Designing a minibinder against a Pelagibacterium Nif11 domain-containing protein

The binder covers a mostly helical surface of its target, a Nif11 domain-containing protein from Pelagibacterium. Leucine, isoleucine, phenylalanine and alanine side chains make part of this surface hydrophobic, while the same helices and their adjoining loops also supply polar and charged groups. All structures here are predicted by computer, and all outcomes are calculated from their interfaces rather than measured.

The target sequence, which may be one domain of the protein, is: MTSGVTSAFLALVSQDRALTLRFIEATKDKHSDEAINAIARFAREVGFDLSFEDIRSIADAPHLHR

The starting design, a minibinder of 91 residues, is: NKKKKKKKRIIIKKKIIVAKILIRYINHNLKSLSSKKAKMLKKELEALLLKVEEIAAEEEEDEEEAEEILEEIFKKAISIYIKLNKIKASQ

This is the structural model for those sequences.
């Protein structure tokens, strides 16, 4: 379900403390579609061109339903 | 190969730290949400934190598997974060 570009973006942030803190700062106090747009802007700033739907699909990912 | 294994352990340690930062932030900043959906998501988030702590305690197990699980945990934590922010917007 998650695209390869989306997975690469998440992998990068997931191993970098500074990027994780920047991600949190960019998205804090954002809600609903505003939060999705904030994530898209952050991804573009770090070199990943993710669409609104790419990011929304992260919320729909079922990988860890155990 | 010692050098390759050492790099993998460094990556795993970084992913553990990052996952804990994200999970703890979400838990702290959205802990006031009280809906049934929010409570269920917070329980899932806490289960993710416990899993991260289990991986950290086991340190030398299958490192390739541990890295994949940590990546999935981080992705799921972001998924929960988005869902909780959506619930907050509706309150």
């Amino acid at each position: 379900m998650t695209s390869g570009v989306t997975s690469a973006f998440l992998a990068l942030v997931s191993q970098d403390r500074a990027l994780t803190l920047r991600f949190i700062e960019a998205t804090k106090d954002k809600h609903s579609d505003e939060a999705i747009n904030a994530i898209a802007r952050f991804a573009r700033e770090v070199g990943f061109d993710l669409s609104f739907e790419d990011i929304r699909s992260i919320a729909d990912a079922p990988h860890l339903h155990r | 190969n010692k050098k390759k294994k050492k790099k993998k352990r460094i990556i795993i340690k970084k992913k553990i730290i990052v996952a804990k930062i994200l999970i703890r932030y979400i838990n702290h900043n959205l802990k006031s949400l009280s809906s049934k959906k929010a409570k269920m998501l917070k329980k899932e988030l806490e289960a993710l934190l416990l899993k991260v702590e289990e991986i950290a305690a086991e340190e030398e197990e299958d490192e390739e598997e541990a890295e994949e699980i940590l990546e999935e945990i981080f992705k799921k934590a972001i998924s929960i974060y988005i869902k909780l922010n959506k619930i907050k917007a509706s309150q």

The binder meets the target with its first and third helices. The first lies along the target from Ser14 to Ile24, and the third reaches target residues including Leu10, Phe23, Thr27, His31, Ile39, Ile58 and Ala59. Each trial makes one substitution in the best design so far and is compared with that design.

Trial 1 makes Y81F in the third helix, and predicted binding is greatly impaired. The binder's Tyr81 rests against target Phe23 and Thr27 and hydrogen bonds to Thr27, including its backbone. Phenylalanine keeps the ring but lacks the hydroxyl, and the variant cannot be placed on the target with confidence. This suggests that ring packing alone is not enough here. Tyrosine stays.

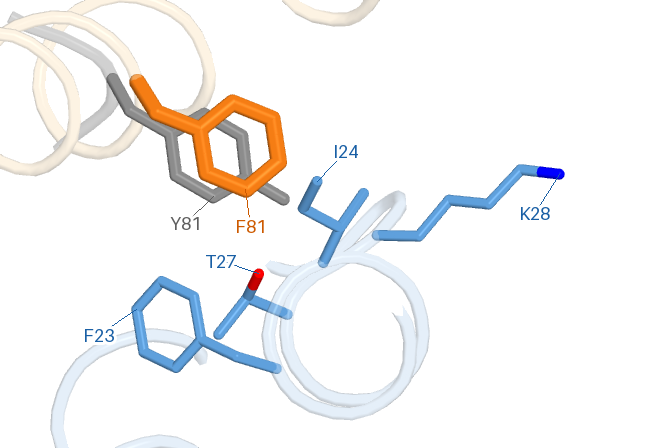
Y81F is shown with the old side chain in gray, the new one in orange, and target Phe23, Ile24, Thr27 and Lys28 in blue. Throughout, dashed lines are the polar contacts of just the one model drawn; some don't hold up in repeat predictions, and the text doesn't count them.

Trial 2 tests I78W, one turn earlier on that helix, and its computed effect on binding is strongly detrimental. The binder's Ile78 touches target Phe23, whereas with tryptophan no reliable bound arrangement emerges. Both side chains are hydrophobic, so the likely difficulty is that the large indole ring has too little room. The substitution is dropped.

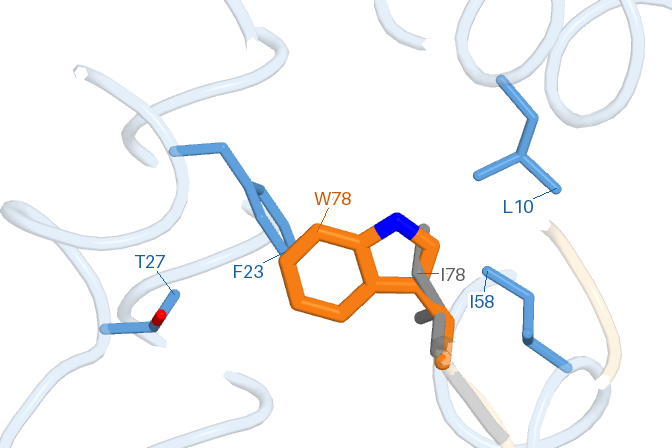
I78W is overlaid on the earlier design's pose, with target Leu10, Phe23, Thr27 and Ile58.

In trial 3, I82W leaves the binder's modelled hold on the target much looser. The binder's Ile82 sits against target Ile39 and Ala59, a natural match of aliphatic groups. With tryptophan, the binder's position becomes uncertain. A bulky, rigid ring may keep the third helix from settling against the target, and the starting design remains the best so far.

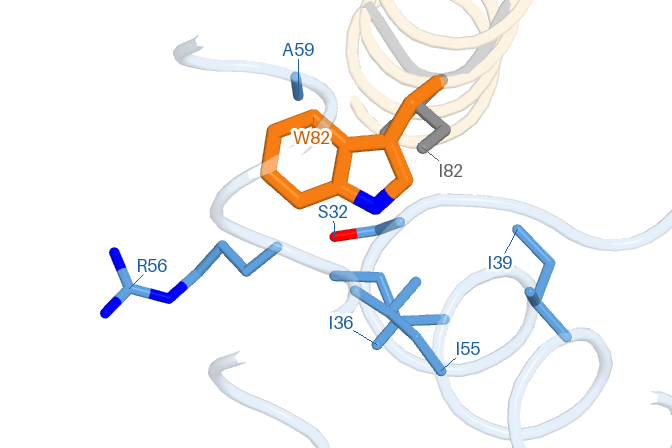
I82W is laid onto the earlier design's pose among target residues including Ile36, Ile39, Ile55 and Ala59.

In trial 4, the binder bearing I78V is predicted to engage the target far more tightly than the best design so far. Where Ile78 meets only target Phe23, Val78 packs against Leu10, Phe23 and Ile58. Valine is one carbon smaller, yet it reaches more of the hydrophobic patch. Taken with the tryptophan result, this suggests a tight space in which a compact side chain lets the helix seat better. I78V is carried forward.

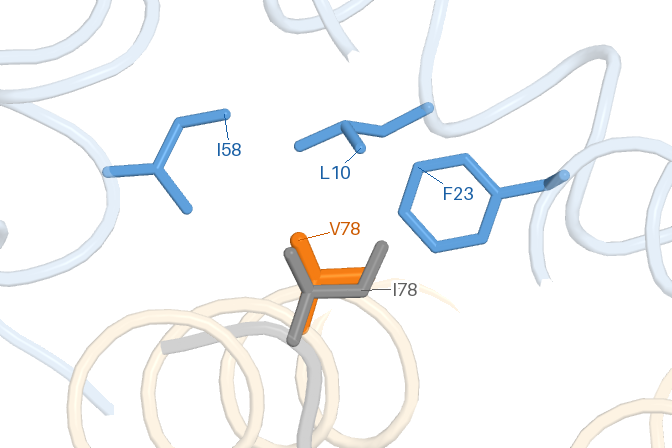
I78V is shown with target Leu10, Phe23 and Ile58.

Trial 5 brings I82E, which amounts to a large downgrade in predicted binding. In the best design so far, the binder's Ile82 contacts target Ile39, Ile58 and Ala59. The glutamate variant yields no trustworthy complex. Burying a carboxylate among nonpolar groups costs it its surrounding water and offers little in return, which is a plausible cause. Position 82 appears sensitive to both bulk and charge, and isoleucine is kept.

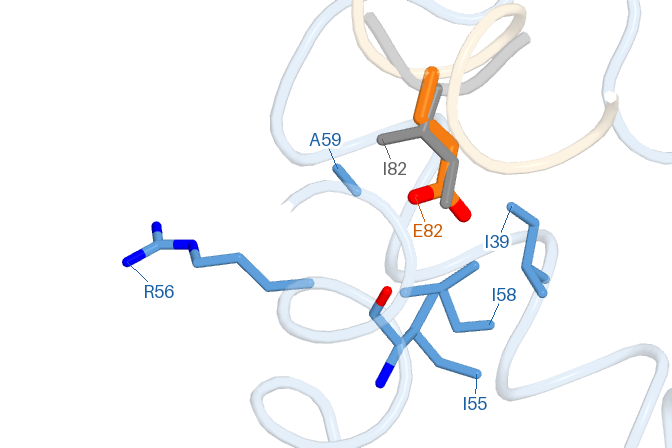
I82E is superimposed on the earlier design's pose near target Ile39, Ile55, Arg56, Ile58 and Ala59.

Trial 6 moves to the first helix with I11N, under which modelled binding is impaired. The binder's Ile11 only grazes target Gln15, and Asn11 makes no consistent contact with the target. So faint a contact explains little of the outcome. Asparagine is also a poor helix former, so part of the cost may arise within the binder. Ile11 stays.

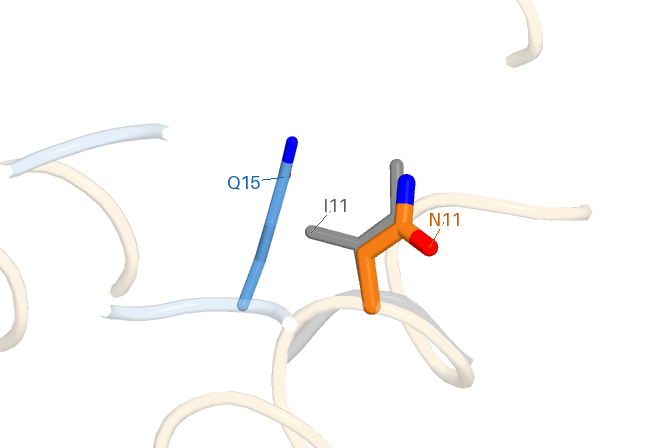
I11N is shown with target Gln15.

Trial 7 makes K15S, and the effect on predicted binding is severely detrimental. The binder's Lys15 hydrogen bonds to target Ser14 and lies against target Gln15, while the short serine hardly reaches either. Far along the interface, a backbone hydrogen bond between binder Asn85 and target Ser32 also disappears. Shortening this side chain may therefore disturb the seating of the whole binder. The substitution is not kept.

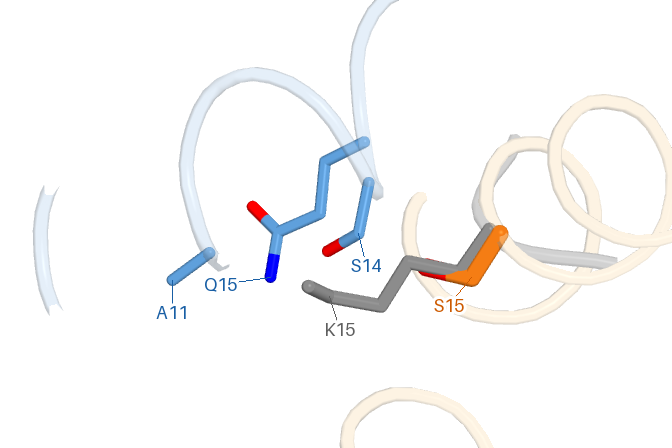
K15S is shown with target Ala11, Ser14 and Gln15.

In trial 8, K14L is computed to leave the hold on the target far looser. The binder's Lys14 leans on target Gln15, and the leucine variant has no well-defined placement. That contact alone does not account for so large a loss. One possibility is that a flexible, charged side chain suits the polar stretch around target Gln15 and Asp16 better than a branched hydrophobic one does. Lys14 is retained.

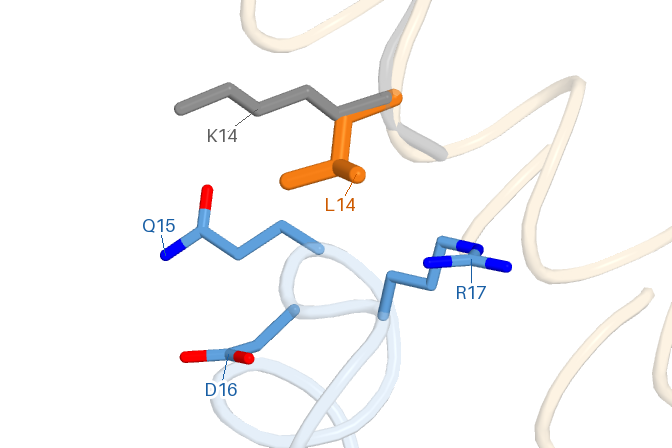
K14L is overlaid on the earlier design's pose beside target Gln15, Asp16 and Arg17.

In trial 9, the binder bearing N85T is expected to engage the target more tightly than the best design so far. Near the end of the third helix, Asn85 touches target Ala35 and shares a backbone-to-backbone hydrogen bond with target Ser32. Thr85 keeps these, adds packing against target His31, and makes a further hydrogen bond to the Ser32 backbone. The neighboring binder residue, Lys86, also comes into contact with Ser32. Threonine holds a hydroxyl and a methyl close to the main chain, which seems to suit a loop that offers both hydrogen bonding and packing at short range. N85T is carried forward with I78V.

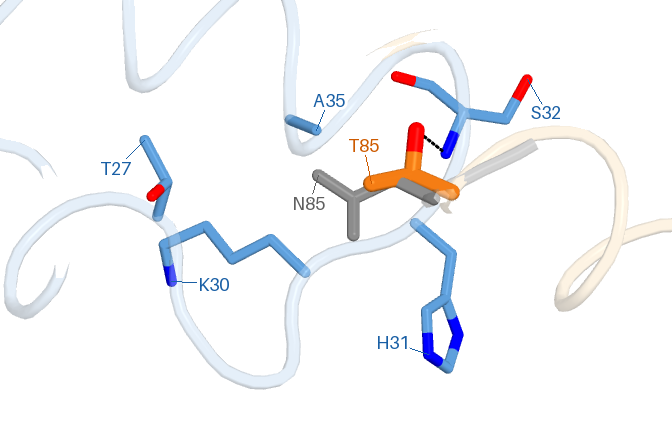
N85T is shown with target Thr27, Lys30, His31, Ser32 and Ala35.

Trial 10 tests Y81H, which can be thought of as a major downgrade to modelled binding. The binder's Tyr81 still packs against target Phe23 and Thr27 and hydrogen bonds to Thr27, but histidine gives no dependable docking. Although histidine is aromatic and can form hydrogen bonds, it is shorter and more polar. It probably cannot combine tyrosine's packing with tyrosine's reach, and it is set aside.

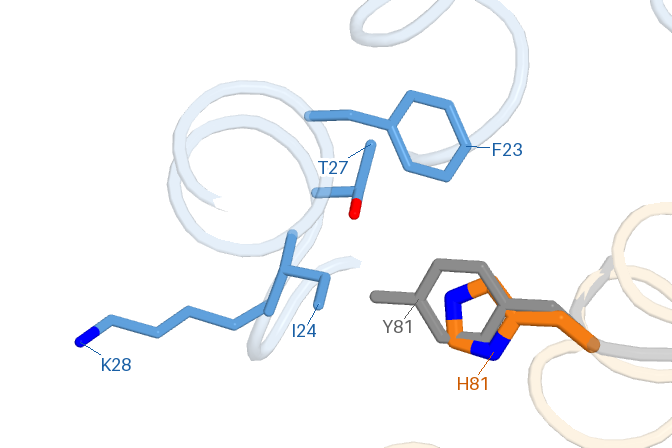
Y81H is laid onto the earlier design's pose with target Phe23, Ile24, Thr27 and Lys28.

Trial 11 makes K15L, and binding is predicted to be impaired. Leu15 packs against target Ser14 and Gln15 but cannot make lysine's hydrogen bond to Ser14. Elsewhere, binder Glu71 gains a hydrogen bond to target Gln15, and binder Val18 loses touch with target Asp16. Leucine preserves more packing than serine did, which may explain the milder loss, but packing alone seems not to replace a long side chain with a charged tip. Lys15 stays.

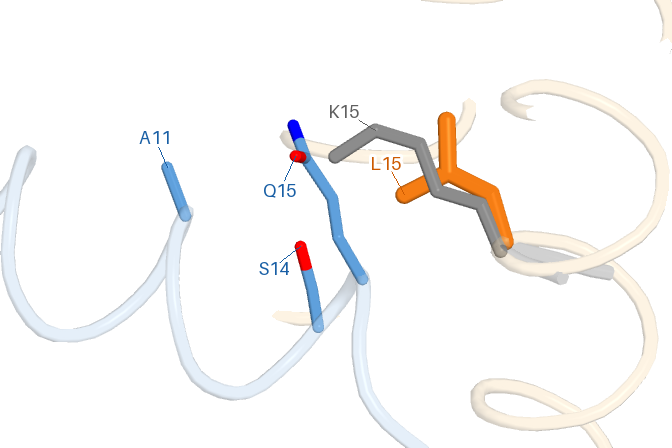
K15L is shown beside target Ala11, Ser14 and Gln15.

Trial 12 introduces T85H, and its computed effect on binding is about neutral. His85 keeps the backbone-to-backbone bond with target Ser32 and the contact with Ala35. It gives up threonine's His31 packing and additional bond to Ser32, instead touching target Lys28 and hydrogen bonding to the backbone of target Lys30. Binder Lys86 also loses its Ser32 contact. The gains and losses along this loop appear to balance, and Thr85 remains in place.

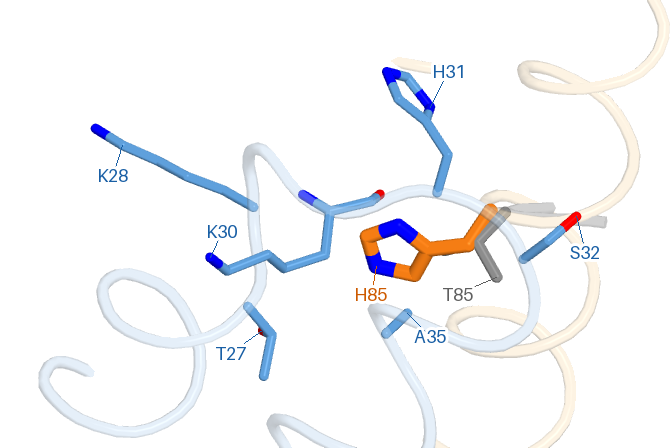
T85H is shown with target residues including Lys28, Lys30, His31, Ser32 and Ala35.

In trial 13, V18N leaves the predicted hold on the target tighter. In the first helix, Val18 packs against target Ser14, Asp16, Arg17 and Thr20. Asn18 retains all but the Asp16 contact and adds a hydrogen bond to the backbone of Ser14. These neighbors are polar, so an amide plausibly suits them better than valine's methyl groups do.

Other contacts shift with it. Binder Lys15 trades its hydrogen bond to target Ser14 for packing, binder Leu22 reaches target Phe23, and binder Tyr81 regains its bond to the backbone of target Thr27, while binder Ile82 loses contact with target Ile58. The benefit may come partly from this resettling. V18N is carried forward with I78V and N85T.

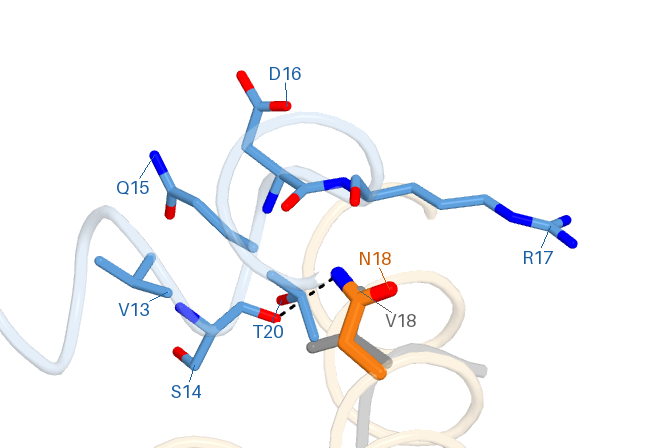
V18N is shown with target residues including Ser14, Asp16, Arg17 and Thr20.

Trial 14 makes K86E, a roughly neutral substitution for predicted binding. Like the lysine it replaces, the binder's Glu86 touches target Ser32, and it also forms a salt bridge with target Arg56. Binder Lys15 recovers its hydrogen bond to target Ser14. These additions bring no clear benefit, perhaps because charged groups near the edge of an interface are already well satisfied by water. Lys86 is kept.

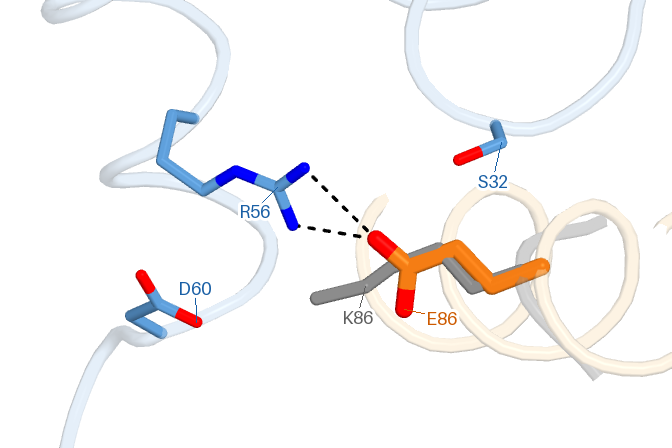
K86E is shown with target Ser32, Arg56 and Asp60.

Trial 15 tests K15R, under which modelled binding is essentially preserved. The binder's Lys15 now packs against target Ser14 and Gln15, while Arg15 hydrogen bonds to Ser14 and packs against Gln15. Set beside serine and leucine, this suggests that the position prefers a long, positively charged side chain, with the hydrogen bond itself adding little in this design. The best design so far keeps its lysine.

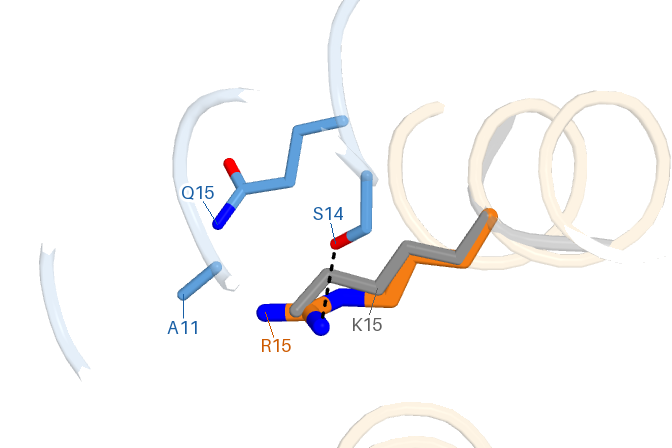
K15R is shown near target Ala11, Ser14 and Gln15.

Trial 16 introduces Y81E, and the predicted effect on binding is heavily detrimental. The binder's Tyr81 packs against target Phe23 and Thr27 and hydrogen bonds to the latter, whereas the glutamate variant finds no convincing position. Glutamate removes the ring and would bring a charge close to Phe23. Together with phenylalanine and histidine, it points to a need for both the ring and the hydroxyl of tyrosine, which stays.

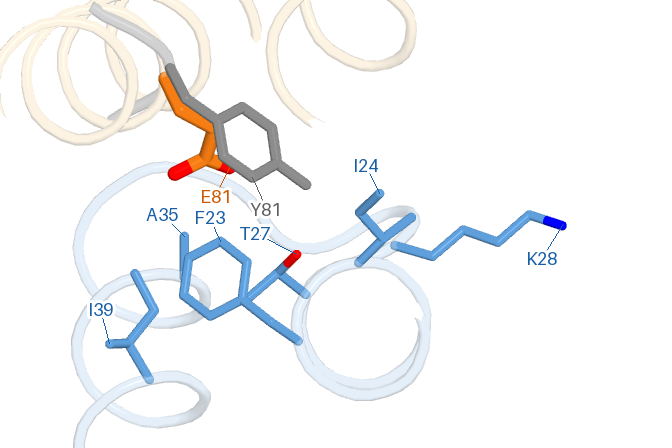
Y81E is superimposed on the earlier design's pose among target residues including Phe23, Thr27, Ala35 and Ile39.

In trial 17, K51E leaves the computed hold on the target about as it was. Position 51 lies in the binder's second helix, and neither lysine nor glutamate makes a lasting contact with the target. A charge reversal outside the contact surface would be expected to matter little. It is not carried forward.

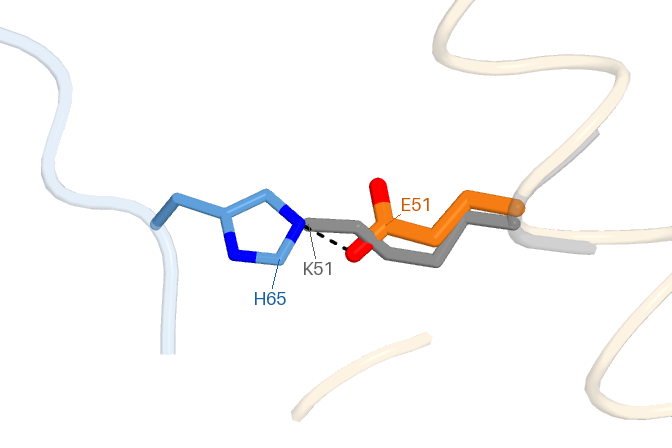
K51E is shown with target His65.

In trial 18, the binder bearing K76M is predicted to engage the target about as tightly as the best design so far. In the third helix, Lys76 only brushes target His63, while Met76 packs against it. Binder Ser79 also gains a hydrogen bond to the backbone of target Ala59. His63 lies in a loop near the end of the target chain, where mobility may limit the value of extra packing. Lys76 stays.

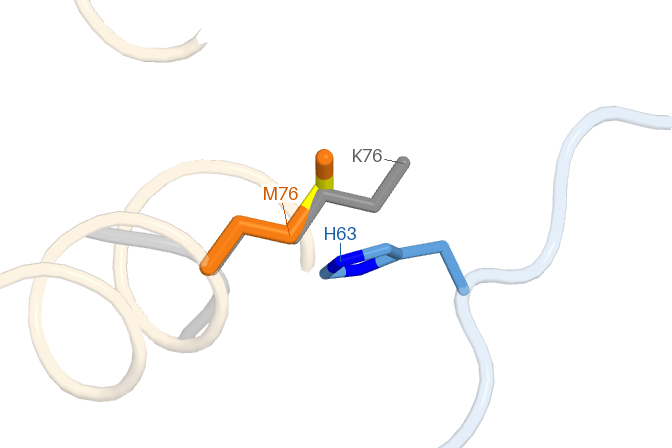
K76M is shown with target His63.

Trial 19 makes I11K, which counts as a neutral substitution for expected binding. In the best design so far, Ile11 packs against target Gln15, and Lys11 does the same. Binder Lys15 again picks up its hydrogen bond to target Ser14. Lysine's long aliphatic stem can probably stand in for isoleucine in a way that asparagine cannot. Ile11 is retained.

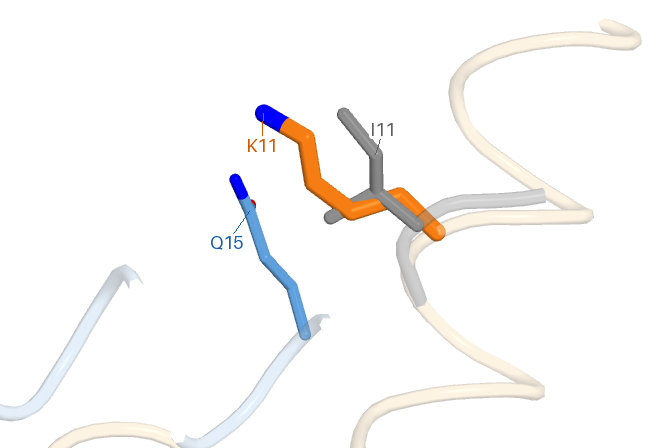
I11K is shown beside target Gln15.

The best design overall is I78V+N85T+V18N. It is predicted to bind far better than the starting design, and its interface is modelled with confidence.

Its sequence is: NKKKKKKKRIIIKKKIINAKILIRYINHNLKSLSSKKAKMLKKELEALLLKVEEIAAEEEEDEEEAEEILEEIFKKAVSIYIKLTKIKASQ

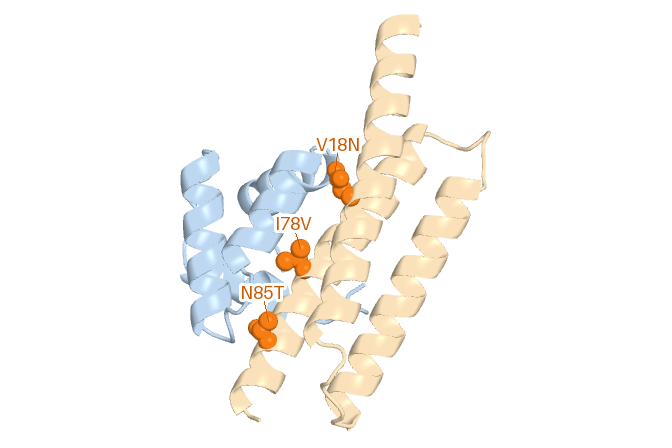
The whole final complex is shown with the target in pale blue, the binder in pale orange, and the side chains of I78V+N85T+V18N as orange spheres.

Against this target, the predictions favor a third helix that fits the hydrophobic patch closely. Binder position 78 does best with a compact valine against target Phe23 and Ile58, and position 82 with isoleucine against target Ile36, Ile39 and Ala59. Position 81 calls for tyrosine, which packs against target Phe23 and hydrogen bonds to Thr27. At position 85, the predictions favor a residue that both packs against the target loop around His31 and hydrogen bonds to its backbone, with threonine and histidine serving about equally.

Along the first helix, which faces the target's polar stretch from Ser14 to Arg17, the predictions favor asparagine over valine at binder position 18, lysine at 14, and lysine or arginine at 15. Binder position 11 accepts isoleucine or lysine, either of which reaches target Gln15.

The predictions argue against tryptophan at binder positions 78 and 82, glutamate at 81 and 82, and even close aromatic relatives of Tyr81. They also disfavor leucine at 14 or 15, serine at 15 and asparagine at 11. Added contacts with target Arg56 or His63 bring no clear predicted gain, so the fit on the hydrophobic patch and the hydrogen bonds to the target backbone on either side of it deserve attention first.